The target is a polymer-forming cytoskeletal protein from Methanosarcinales, or possibly one domain of it: METEYIKKHPASDTFIIKRRSFFDKDVILTGNVIVGAGSDFWGDLIVEGDIELGKGSIVKGSITAKNAIIGPNCNIGGNVKVTGNLVLLDGSDITGLAKAEGNMTIRPHVVARATECAGDIEIMGKTDIKSIRSGRKVIARRS

The starting binder is an antibody Fv: VH: DVQLKQSGPGLVQPSQSLSITCTVSGFTYTNYMDHWVRQSPGKGLEWLGVIWSKGGTNYNAAFISRLTISKDNSKSQVFFKMNSLQANDTGIYYCGRRVFPQIYHYWGQGTSVTVSS VL: DIQMTQTTSSLSASLGDRVTISCRASQDSEFPVNWYQQKPDGTVKLLIYYDSVLASGVPSRFSGSGSGTDYSLTISNLEQEDIATYFCQQSDVDSLTFGGGTKLEIK

Folding the sequences together gives this model.
């Protein structure tokens, strides 16, 4: 799907969402997705492939993807659920559950109600996470 | 941790080909891109091309006629081959890996290449 | 294509100084700016990603800032090991664009 705000890269399975884009409905994409900084999603963001969510973006719904990187200072109103690995970058805030079937990396100042993964959880620096569950191990490091 | 180790010859005769192998270890992501970049003496960094983890390629237009990037995922190796080298191709050649999504870059140690005049 | 410009190609400073290196993108884009350090021996490492996020193992005296088209790398309390060339970098989906580099020397 291509619009003024969503372009598909011609040599890859990657959609590019322009920075500061606004979507008032669910966004469903069948490839990988790179979301430009400061974009605003009022619904769910459902991605068949990998997602990189640009810094300062807001998703009022939930995110579903294979692997995900949540950019610095993003706000997610629902859950983030990935079938692979999840990276939460500095200062991101997830109201719901952050869940990965693989590994999870959590950078400083991340806020989440709950984090859960089947693999390892690596936490760097100070965070505010109410519940942490890992199927393997939790590793805490200084940033 | 992630390491990219480069192998290949450092001295190349004019009109010959340059081949560099980049071997990656300690890497756990399944989506990524491997880039090749060079630095000529006294110049900045110049992007040469990329290969996606699934094998798709893109090349700098100035090099597309003589550059081939390929890979063997079972060996965690990326191959760089550039033909018809001339003296102005002298420089340091680097492989680099970007994690998909695109936030980390890991660099090889560099291969110093001299094309004798 | 996006072009990255570092107008200062060479910079001299004293130990302990605060140094700022500038980088300008030809247009505002969807992609973050990264900063790399290239040591005199040719070794390159990532310092800053996503405009301002400090890479693992990088001293806190390094910081990145900027938005839109204007970006900077700041080194506070300059040390001898900071002698290097610093590059800004931005990408589209699968190509890379580097600034011309700023060589930092101790006077």
């Amino acid at each position: 799907m291509e619009t003024e705000y969503i372009k598909k890269h011609p040599a890859s399975d990657t959609f590019i969402i322009k920075r500061r884009s606004f979507f008032d409905k669910d966004v469903i994409l069948t490839g990988n997705v790179i979301v430009g900084a400061g974009s605003d999603f009022w619904g769910d963001l459902i991605v068949e492939g990998d997602i990189e969510l640009g810094k300062g973006s807001i998703v009022k719904g939930s995110i579903t993807a294979k692997n995900a990187i949540i950019g610095p200072n993003c706000n997610i109103g629902g859950n983030v659920k990935v079938t692979g690995n999840l990276v939460l970058l500095d200062g991101s805030d997830i109201t719901g559950l952050a869940k990965a079937e693989g590994n999870m990396t959590i950078r400083p100042h991340v806020v989440a109600r709950a984090t859960e993964c089947a693999g390892d959880i690596e936490i760097m620096g100070k965070t505010d996470i109410k519940s942490i569950r890992s199927g393997r191990k939790v590793i805490a490091r200084r940033s | 941790d992630v390491q990219l180790k480069q192998s290949g010859p450092g001295l190349v005769q004019p009109s010959q080909s340059l081949s560099i192998t980049c071997t990656v270890s300690g890497f756990t992501y399944t989506n990524y891109m491997d880039h090749w970049v060079r630095q000529s003496p006294g110049k900045g960094l110049e992007w040469l091309g990329v290969i996606w983890s699934k094998g798709g390629t893109n090349y700098n237009a100035a090099f597309i006629s003589r550059l081939t990037i390929s890979k063997d995922n079972s060996k965690s190796q990326v191959f760089f081959k550039m033909n018809s080298l001339q003296a102005n191709d002298t420089g340091i050649y680097y492989c680099g890996r970007r994690v998909f999504p695109q936030i980390y870059h890991y660099w090889g140690q560099g291969t110093s290449v001299t094309v004798s005049s | 294509d996006i072009q990255m410009t570092q107008t200062t190609s060479s910079l001299s400073a004293s130990l302990g100084d605060r140094v700022t290196i500038s980088c300008r993108a030809s247009q505002d884009s969807e992609f973050p700016v990264n900063w790399y350090q290239q040591k005199p021996d040719g070794t390159v490492k990532l310092l800053i990603y996503y405009d301002s996020v400090l890479a693992s193992g990088v001293p806190s005296r390094f910081s990145g800032s900027g938005s839109g088209t204007d970006y900077s790398l700041t080194i506070s309390n300059l040390e001898q090991e900071d002698i290097a060339t610093y590059f800004c970098q931005q990408s589209d989906v699968d190509s890379l664009t580097f600034g011309g580099g700023t060589k930092l020397e101790i006077k």

The site is mostly strands and loops. Nonpolar target residues, including I16, I34, I69, P72 and L89, lie alongside H9, acidic D50 and E52, and basic K18, R19 and K55. Binder residues are marked HC (heavy chain) or LC (light chain), and numbering is sequential along each chain. All structures and binding effects here are computed estimates, and none has been tested by experiment. Each design is made from the baseline, the best binder so far, and compared with it.

What's the verdict on HC Q102H with LC V93Q? Unfavourable, with far weaker predicted binding. In the baseline, HC Q102 in CDR-H3 makes a backbone hydrogen bond to target E52, and LC V93 in CDR-L3 rests against target H9, I16 and I34. A polar glutamine may suit that patch poorly, but the variant cannot be placed reliably, so its contacts are unknown.

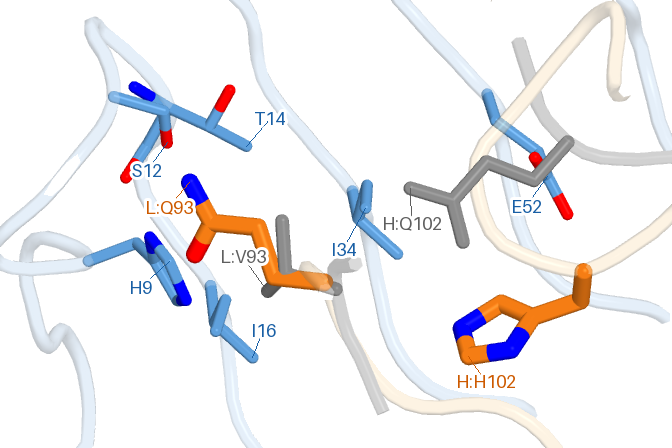
LC V93Q and HC Q102H are overlaid on the baseline pose near target H9, I16, I34 and E52, with old side chains gray, new ones orange and target residues blue. In every panel, a dashed line is a polar contact in that particular model; the text goes by what most predictions agree on, which may be fewer bonds.

Gain, loss or no change from LC F31V, Y49R and D94P? A predicted loss. LC F31 in CDR-L1 gives up target I34, framework residue LC Y49 gives up target L89, and the proline loses the hydrogen bond to target H9. The pose shifts, and the replacements make glancing contacts at most. Removing two rings from nonpolar surfaces plausibly contributes.

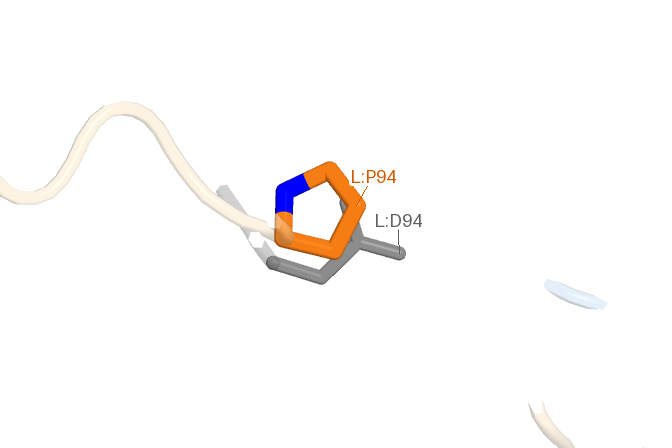
LC D94P is shown with the old binder overlaid on the new pose.

Is the design with HC T30L, LC D28Y and LC Y49D worth synthesizing for tighter binding? No, it is expected to bind worse. LC Y28 trades a salt bridge with target R19 for packing and a backbone hydrogen bond, while the short, charged LC D49 leaves target L89. Either could be costly. HC position 30 has no lasting contact before or after.

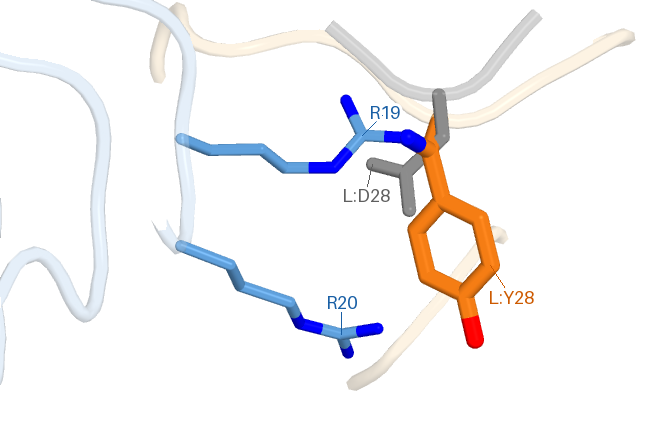
LC D28Y is shown beside target R19 and R20.

Can HC I103L with LC V53M out-bind the baseline? No, it is predicted to fall short. Methionine in CDR-L2 reaches target P72 and D90, which valine only grazes, but leucine in CDR-H3 loosens the contact with target E52. That loss may outweigh the added packing.

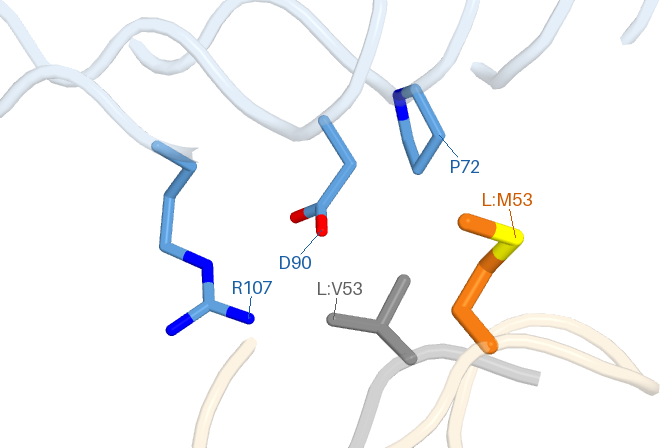
LC V53M is shown near target P72, D90 and R107.

What's the verdict on LC E30K with LC Y50M? Unfavourable: modelled binding is much weaker. Lysine puts a positive charge where LC E30 meets target K18 and R19. Methionine removes a tyrosine that hydrogen-bonds to target E52 and covers target P72 and L89. Repulsion and lost packing are both plausible, though no dependable pose emerges to support either.

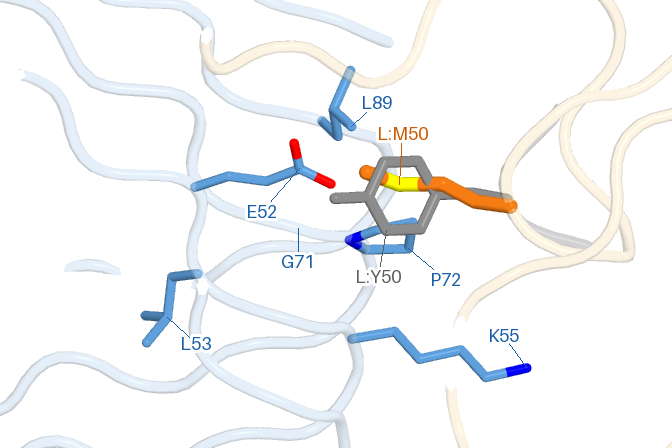
LC Y50M is overlaid on the baseline pose near target E52, P72 and L89.

Gain, loss or no change from LC S29N and F31W? Essentially no predicted change, so the baseline stays. Tryptophan lies against target I34 just as phenylalanine does, suggesting room for a larger ring. LC N29 loses a faint contact with target R19, while LC E30 gains a salt bridge to it.

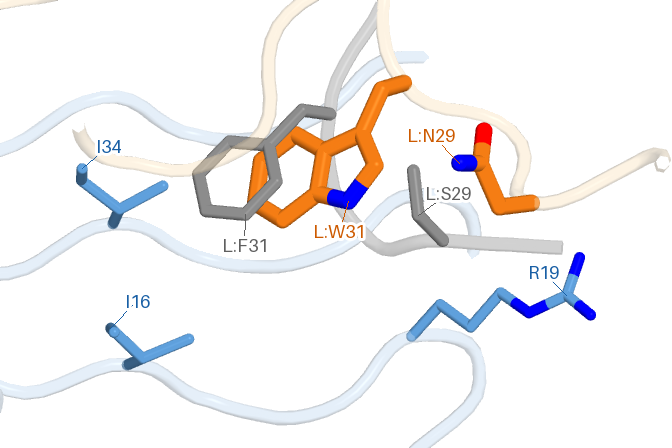
LC F31W and S29N are shown with target I16, R19 and I34.

Is LC D51N with LC V53L worth making for a tighter binder? No, the prediction is weaker binding. Leucine adds packing against target P72 and D90, but neutral asparagine cannot keep the salt bridge to target K55. The bridge from LC D28 to target R19 also goes, so lost charge pairing may be responsible.

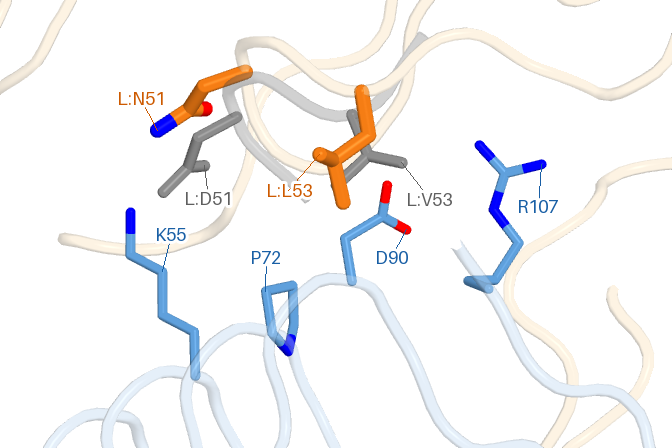
LC V53L and D51N are shown with target K55, P72, D90 and R107.

Can HC T28N with LC E30F and D94Q beat the baseline? No, its computed binding falls short. LC F30 contacts target R20 instead of K18 and R19, and LC Q94 exchanges a hydrogen bond to target H9 for contact with target I16. HC position 28 stays unengaged. LC D28 also loses its salt bridge, so poorer pairing with the basic loop is one possible cause.

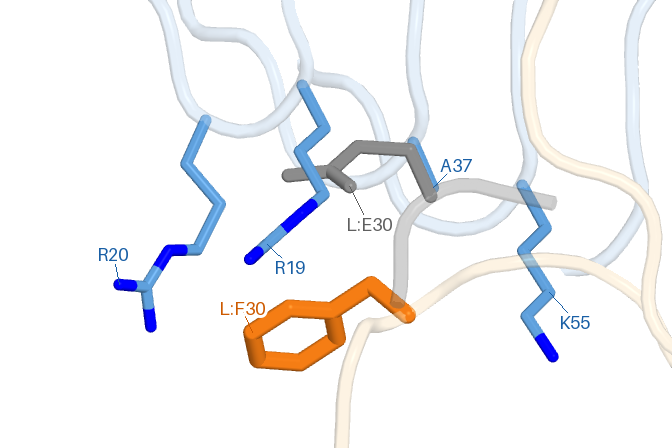
LC E30F is shown near target R19 and R20, with the old binder overlaid on the new pose.

What's the verdict on HC Q102G with HC I103Y? Favourable: predicted binding improves greatly, and both replacements enter the baseline. Glycine keeps the backbone hydrogen bond to target E52, which needs no binder side chain. Tyrosine preserves the packing against that glutamate and adds a hydrogen bond that isoleucine's side chain cannot offer. HC F100 now meets target E52 too, although LC D51 loses its salt bridge. Glycine's flexibility may help seat the tyrosine, but neither replacement is tested alone.

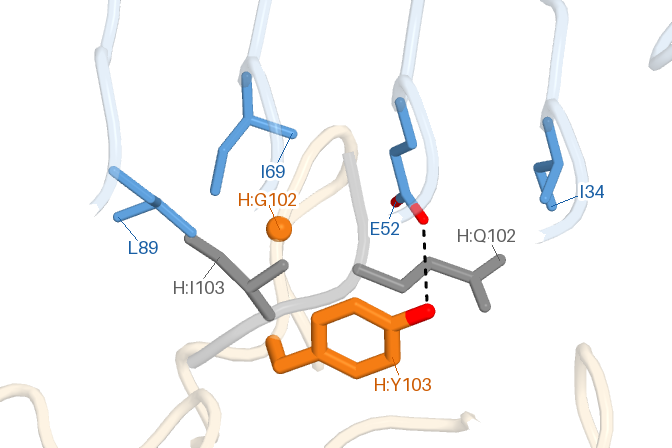
HC I103Y and Q102G are shown with target I34, E52, I69 and L89.

Gain, loss or no change from HC P101K and LC V93F? A large predicted loss. The CDR-H3 proline nestles against target D50, E52, N67 and A68, whereas lysine only brushes target I69, and neighbouring HC G102 loses its hydrogen bond. LC F93 adds contacts with target T14 and I34, apparently too little to offset the disturbed loop.

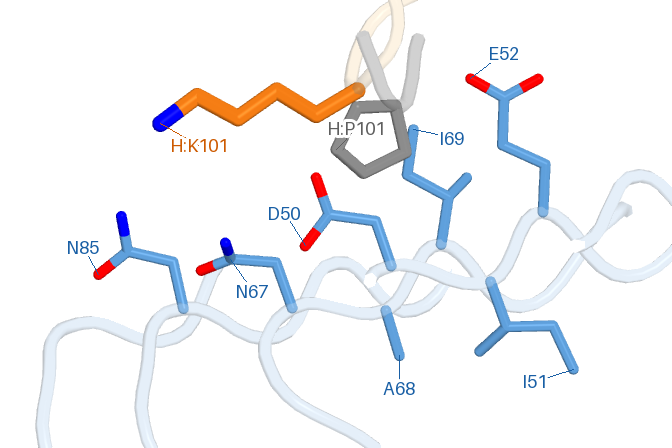
HC P101K is shown among target D50, E52, N67, A68 and I69.

Does HC P101L with LC S52I and D94Y merit synthesis for tighter binding? No, it is expected to bind far worse. Leucine keeps much of proline's packing, but it, HC F100 and HC Y103 all lose target E52. LC I52 remains peripheral, and LC Y94 trades a hydrogen bond to target H9 for packing on target H9 and I16. Proline's rigid ring may be what shapes CDR-H3 for this site.

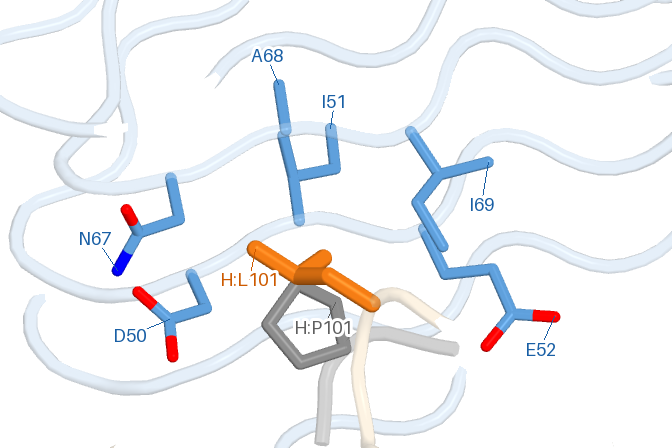
HC P101L is shown with target D50, E52, N67, A68 and I69.

Can LC S52N with LC V93S out-bind the baseline? No, it falls far short in the prediction. Asparagine loses a marginal contact with target R107, and serine keeps target I16 but lets go of target H9. The patch may prefer a nonpolar partner, though these small contact changes hardly explain so large a drop.

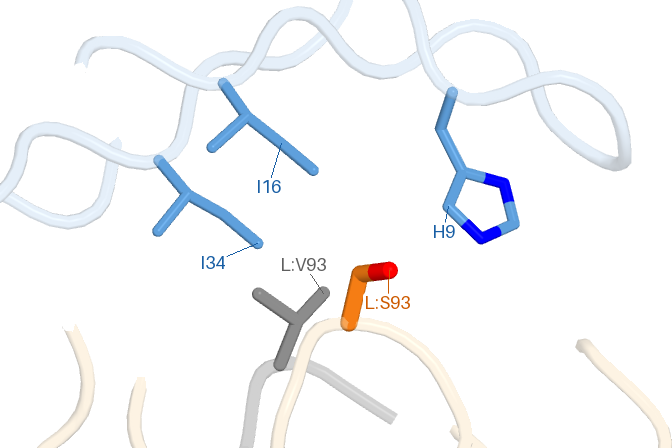
LC V93S is shown beside target H9, I16 and I34.

What's the verdict on HC K54G, G102Q and Y103I? Unfavourable, with much weaker modelled binding. Restoring the two original CDR-H3 residues removes both of their positions' hydrogen bonds to target E52, and the pose shifts. Glycine in CDR-H2 also removes a salt bridge to target D13. This fits a preference for the glycine and tyrosine pair without isolating it.

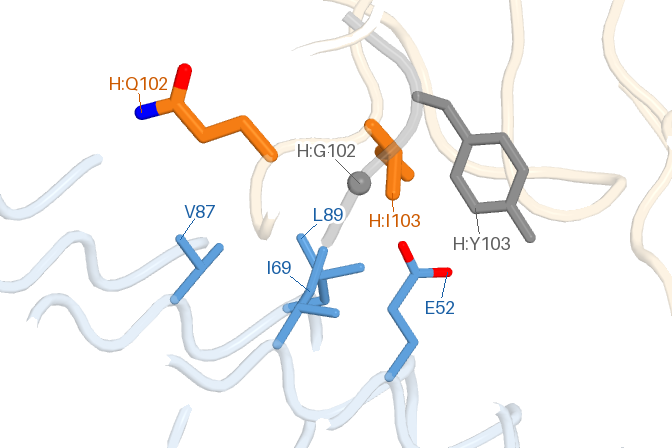
HC Y103I and G102Q are shown with target E52, I69, V87 and L89.

Gain, loss or no change from HC W52L and LC Y50F? A predicted gain, and both are carried forward. Phenylalanine keeps tyrosine's contacts with target I69, P72 and L89 and adds target G54 and G71, perhaps because the ring sits closer without its hydroxyl. Leucine in CDR-H2 gives up tryptophan's packing on target H9, A11, S12 and T14, only skimming A11. Whether that helps or is merely tolerated is unresolved.

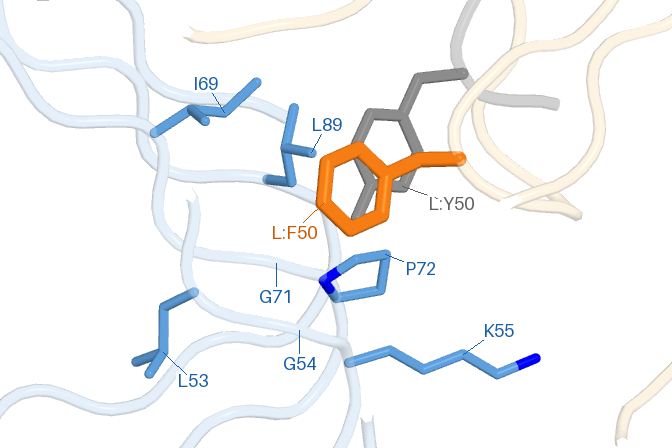
LC Y50F is shown among target G54, I69, G71, P72 and L89.

Is LC D51G with LC D94G worth synthesizing for higher affinity? No, predicted affinity is far lower. In this baseline LC D51 again forms a salt bridge with target K55, which glycine removes, and neighbouring LC F50 loses target G54, G71 and P72. LC D94 has only faint contacts to give up, so disruption of CDR-L2 seems the likelier cause.

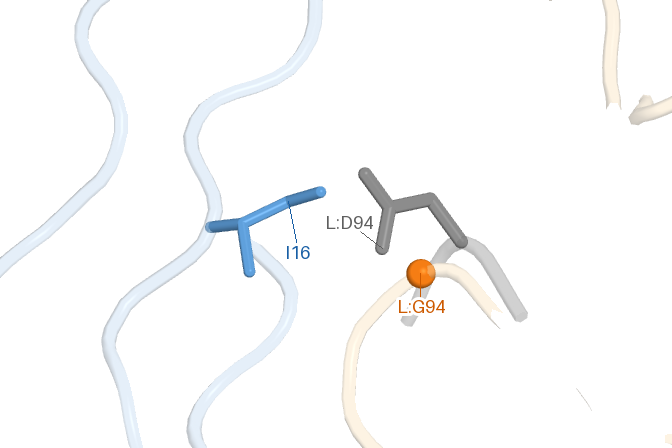
LC D94G is shown near target I16, with the old binder overlaid on the new pose.

Can HC G56N, Y104F and H105G together out-bind the baseline? Yes, they are predicted to, and all three are kept. HC N56 in CDR-H2 just grazes target A11, and the two CDR-H3 positions make no lasting contact before or after. Elsewhere, HC T28 gains a hydrogen bond to target N85 and HC Y29 settles against target N67 and N85, while HC F100 leaves target N32, I34 and D50. The benefit appears indirect, perhaps through a change in loop shape.

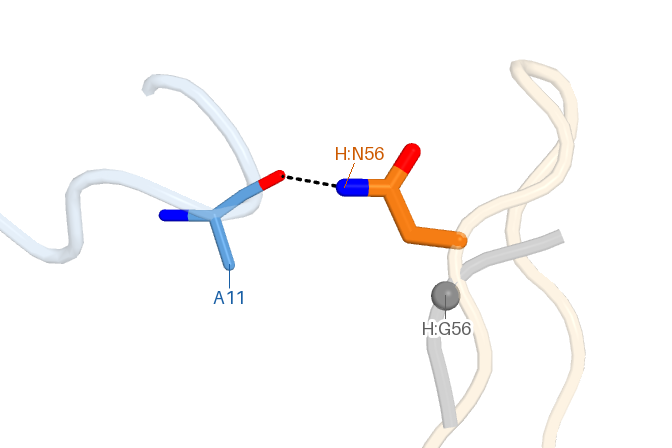
HC G56N is shown beside target A11.

What's the verdict on HC N56D with LC F31L? Unfavourable, with weaker predicted binding. Aspartate still grazes target A11, and leucine still meets target I34. LC E30 gains a salt bridge to target R19 but loses target G36. The added charge or missing ring could matter, but the contacts do not settle it.

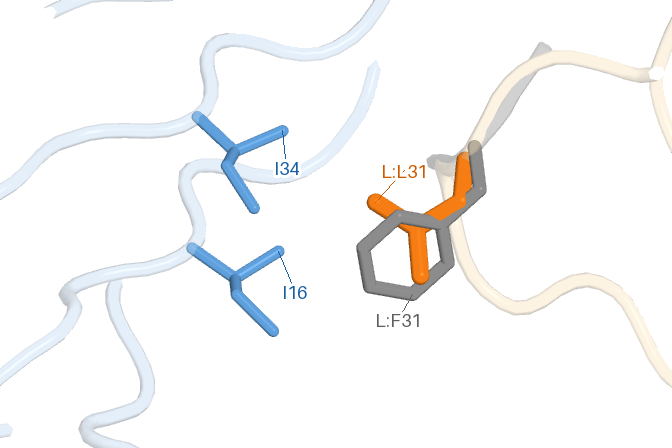
LC F31L is shown with target I16 and I34.

The best design overall carries HC W52L, G56N, Q102G, I103Y, Y104F and H105G, plus LC Y50F. Its interface is modelled with confidence, and it is predicted to bind far better than the starting binder: VH: DVQLKQSGPGLVQPSQSLSITCTVSGFTYTNYMDHWVRQSPGKGLEWLGVILSKGNTNYNAAFISRLTISKDNSKSQVFFKMNSLQANDTGIYYCGRRVFPGYFGYWGQGTSVTVSS VL: DIQMTQTTSSLSASLGDRVTISCRASQDSEFPVNWYQQKPDGTVKLLIYFDSVLASGVPSRFSGSGSGTDYSLTISNLEQEDIATYFCQQSDVDSLTFGGGTKLEIK

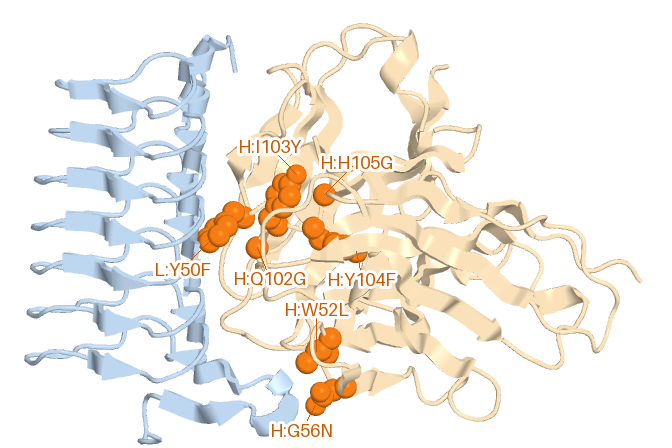
The final complex has the target in pale blue, the binder in pale orange and side chains that differ from the start as orange spheres.

For this target, the predictions favour a CDR-H3 fitted around target E52, with aromatic HC F100 and rigid HC P101 packing there and HC G102 supplying a backbone hydrogen bond. They favour that glycine paired with HC Y103, although the tyrosine has no steady contact in the final model. HC T28 and Y29 extend the interface to target N85.

On the light chain, they favour aromatic rings at LC 31, 49 and 50, covering target I34, I69, P72 and L89, and a compact nonpolar LC V93 against target H9 and I16. Acidic residues are preferred at LC 28 and 30, near target R19, and at LC 51, opposite target K55. Since every design combines replacements, these preferences are inferences. The predictions argue against replacing HC P101 or LC D94, making LC 93 polar, or removing those rings and acids, even when the design gains packing elsewhere.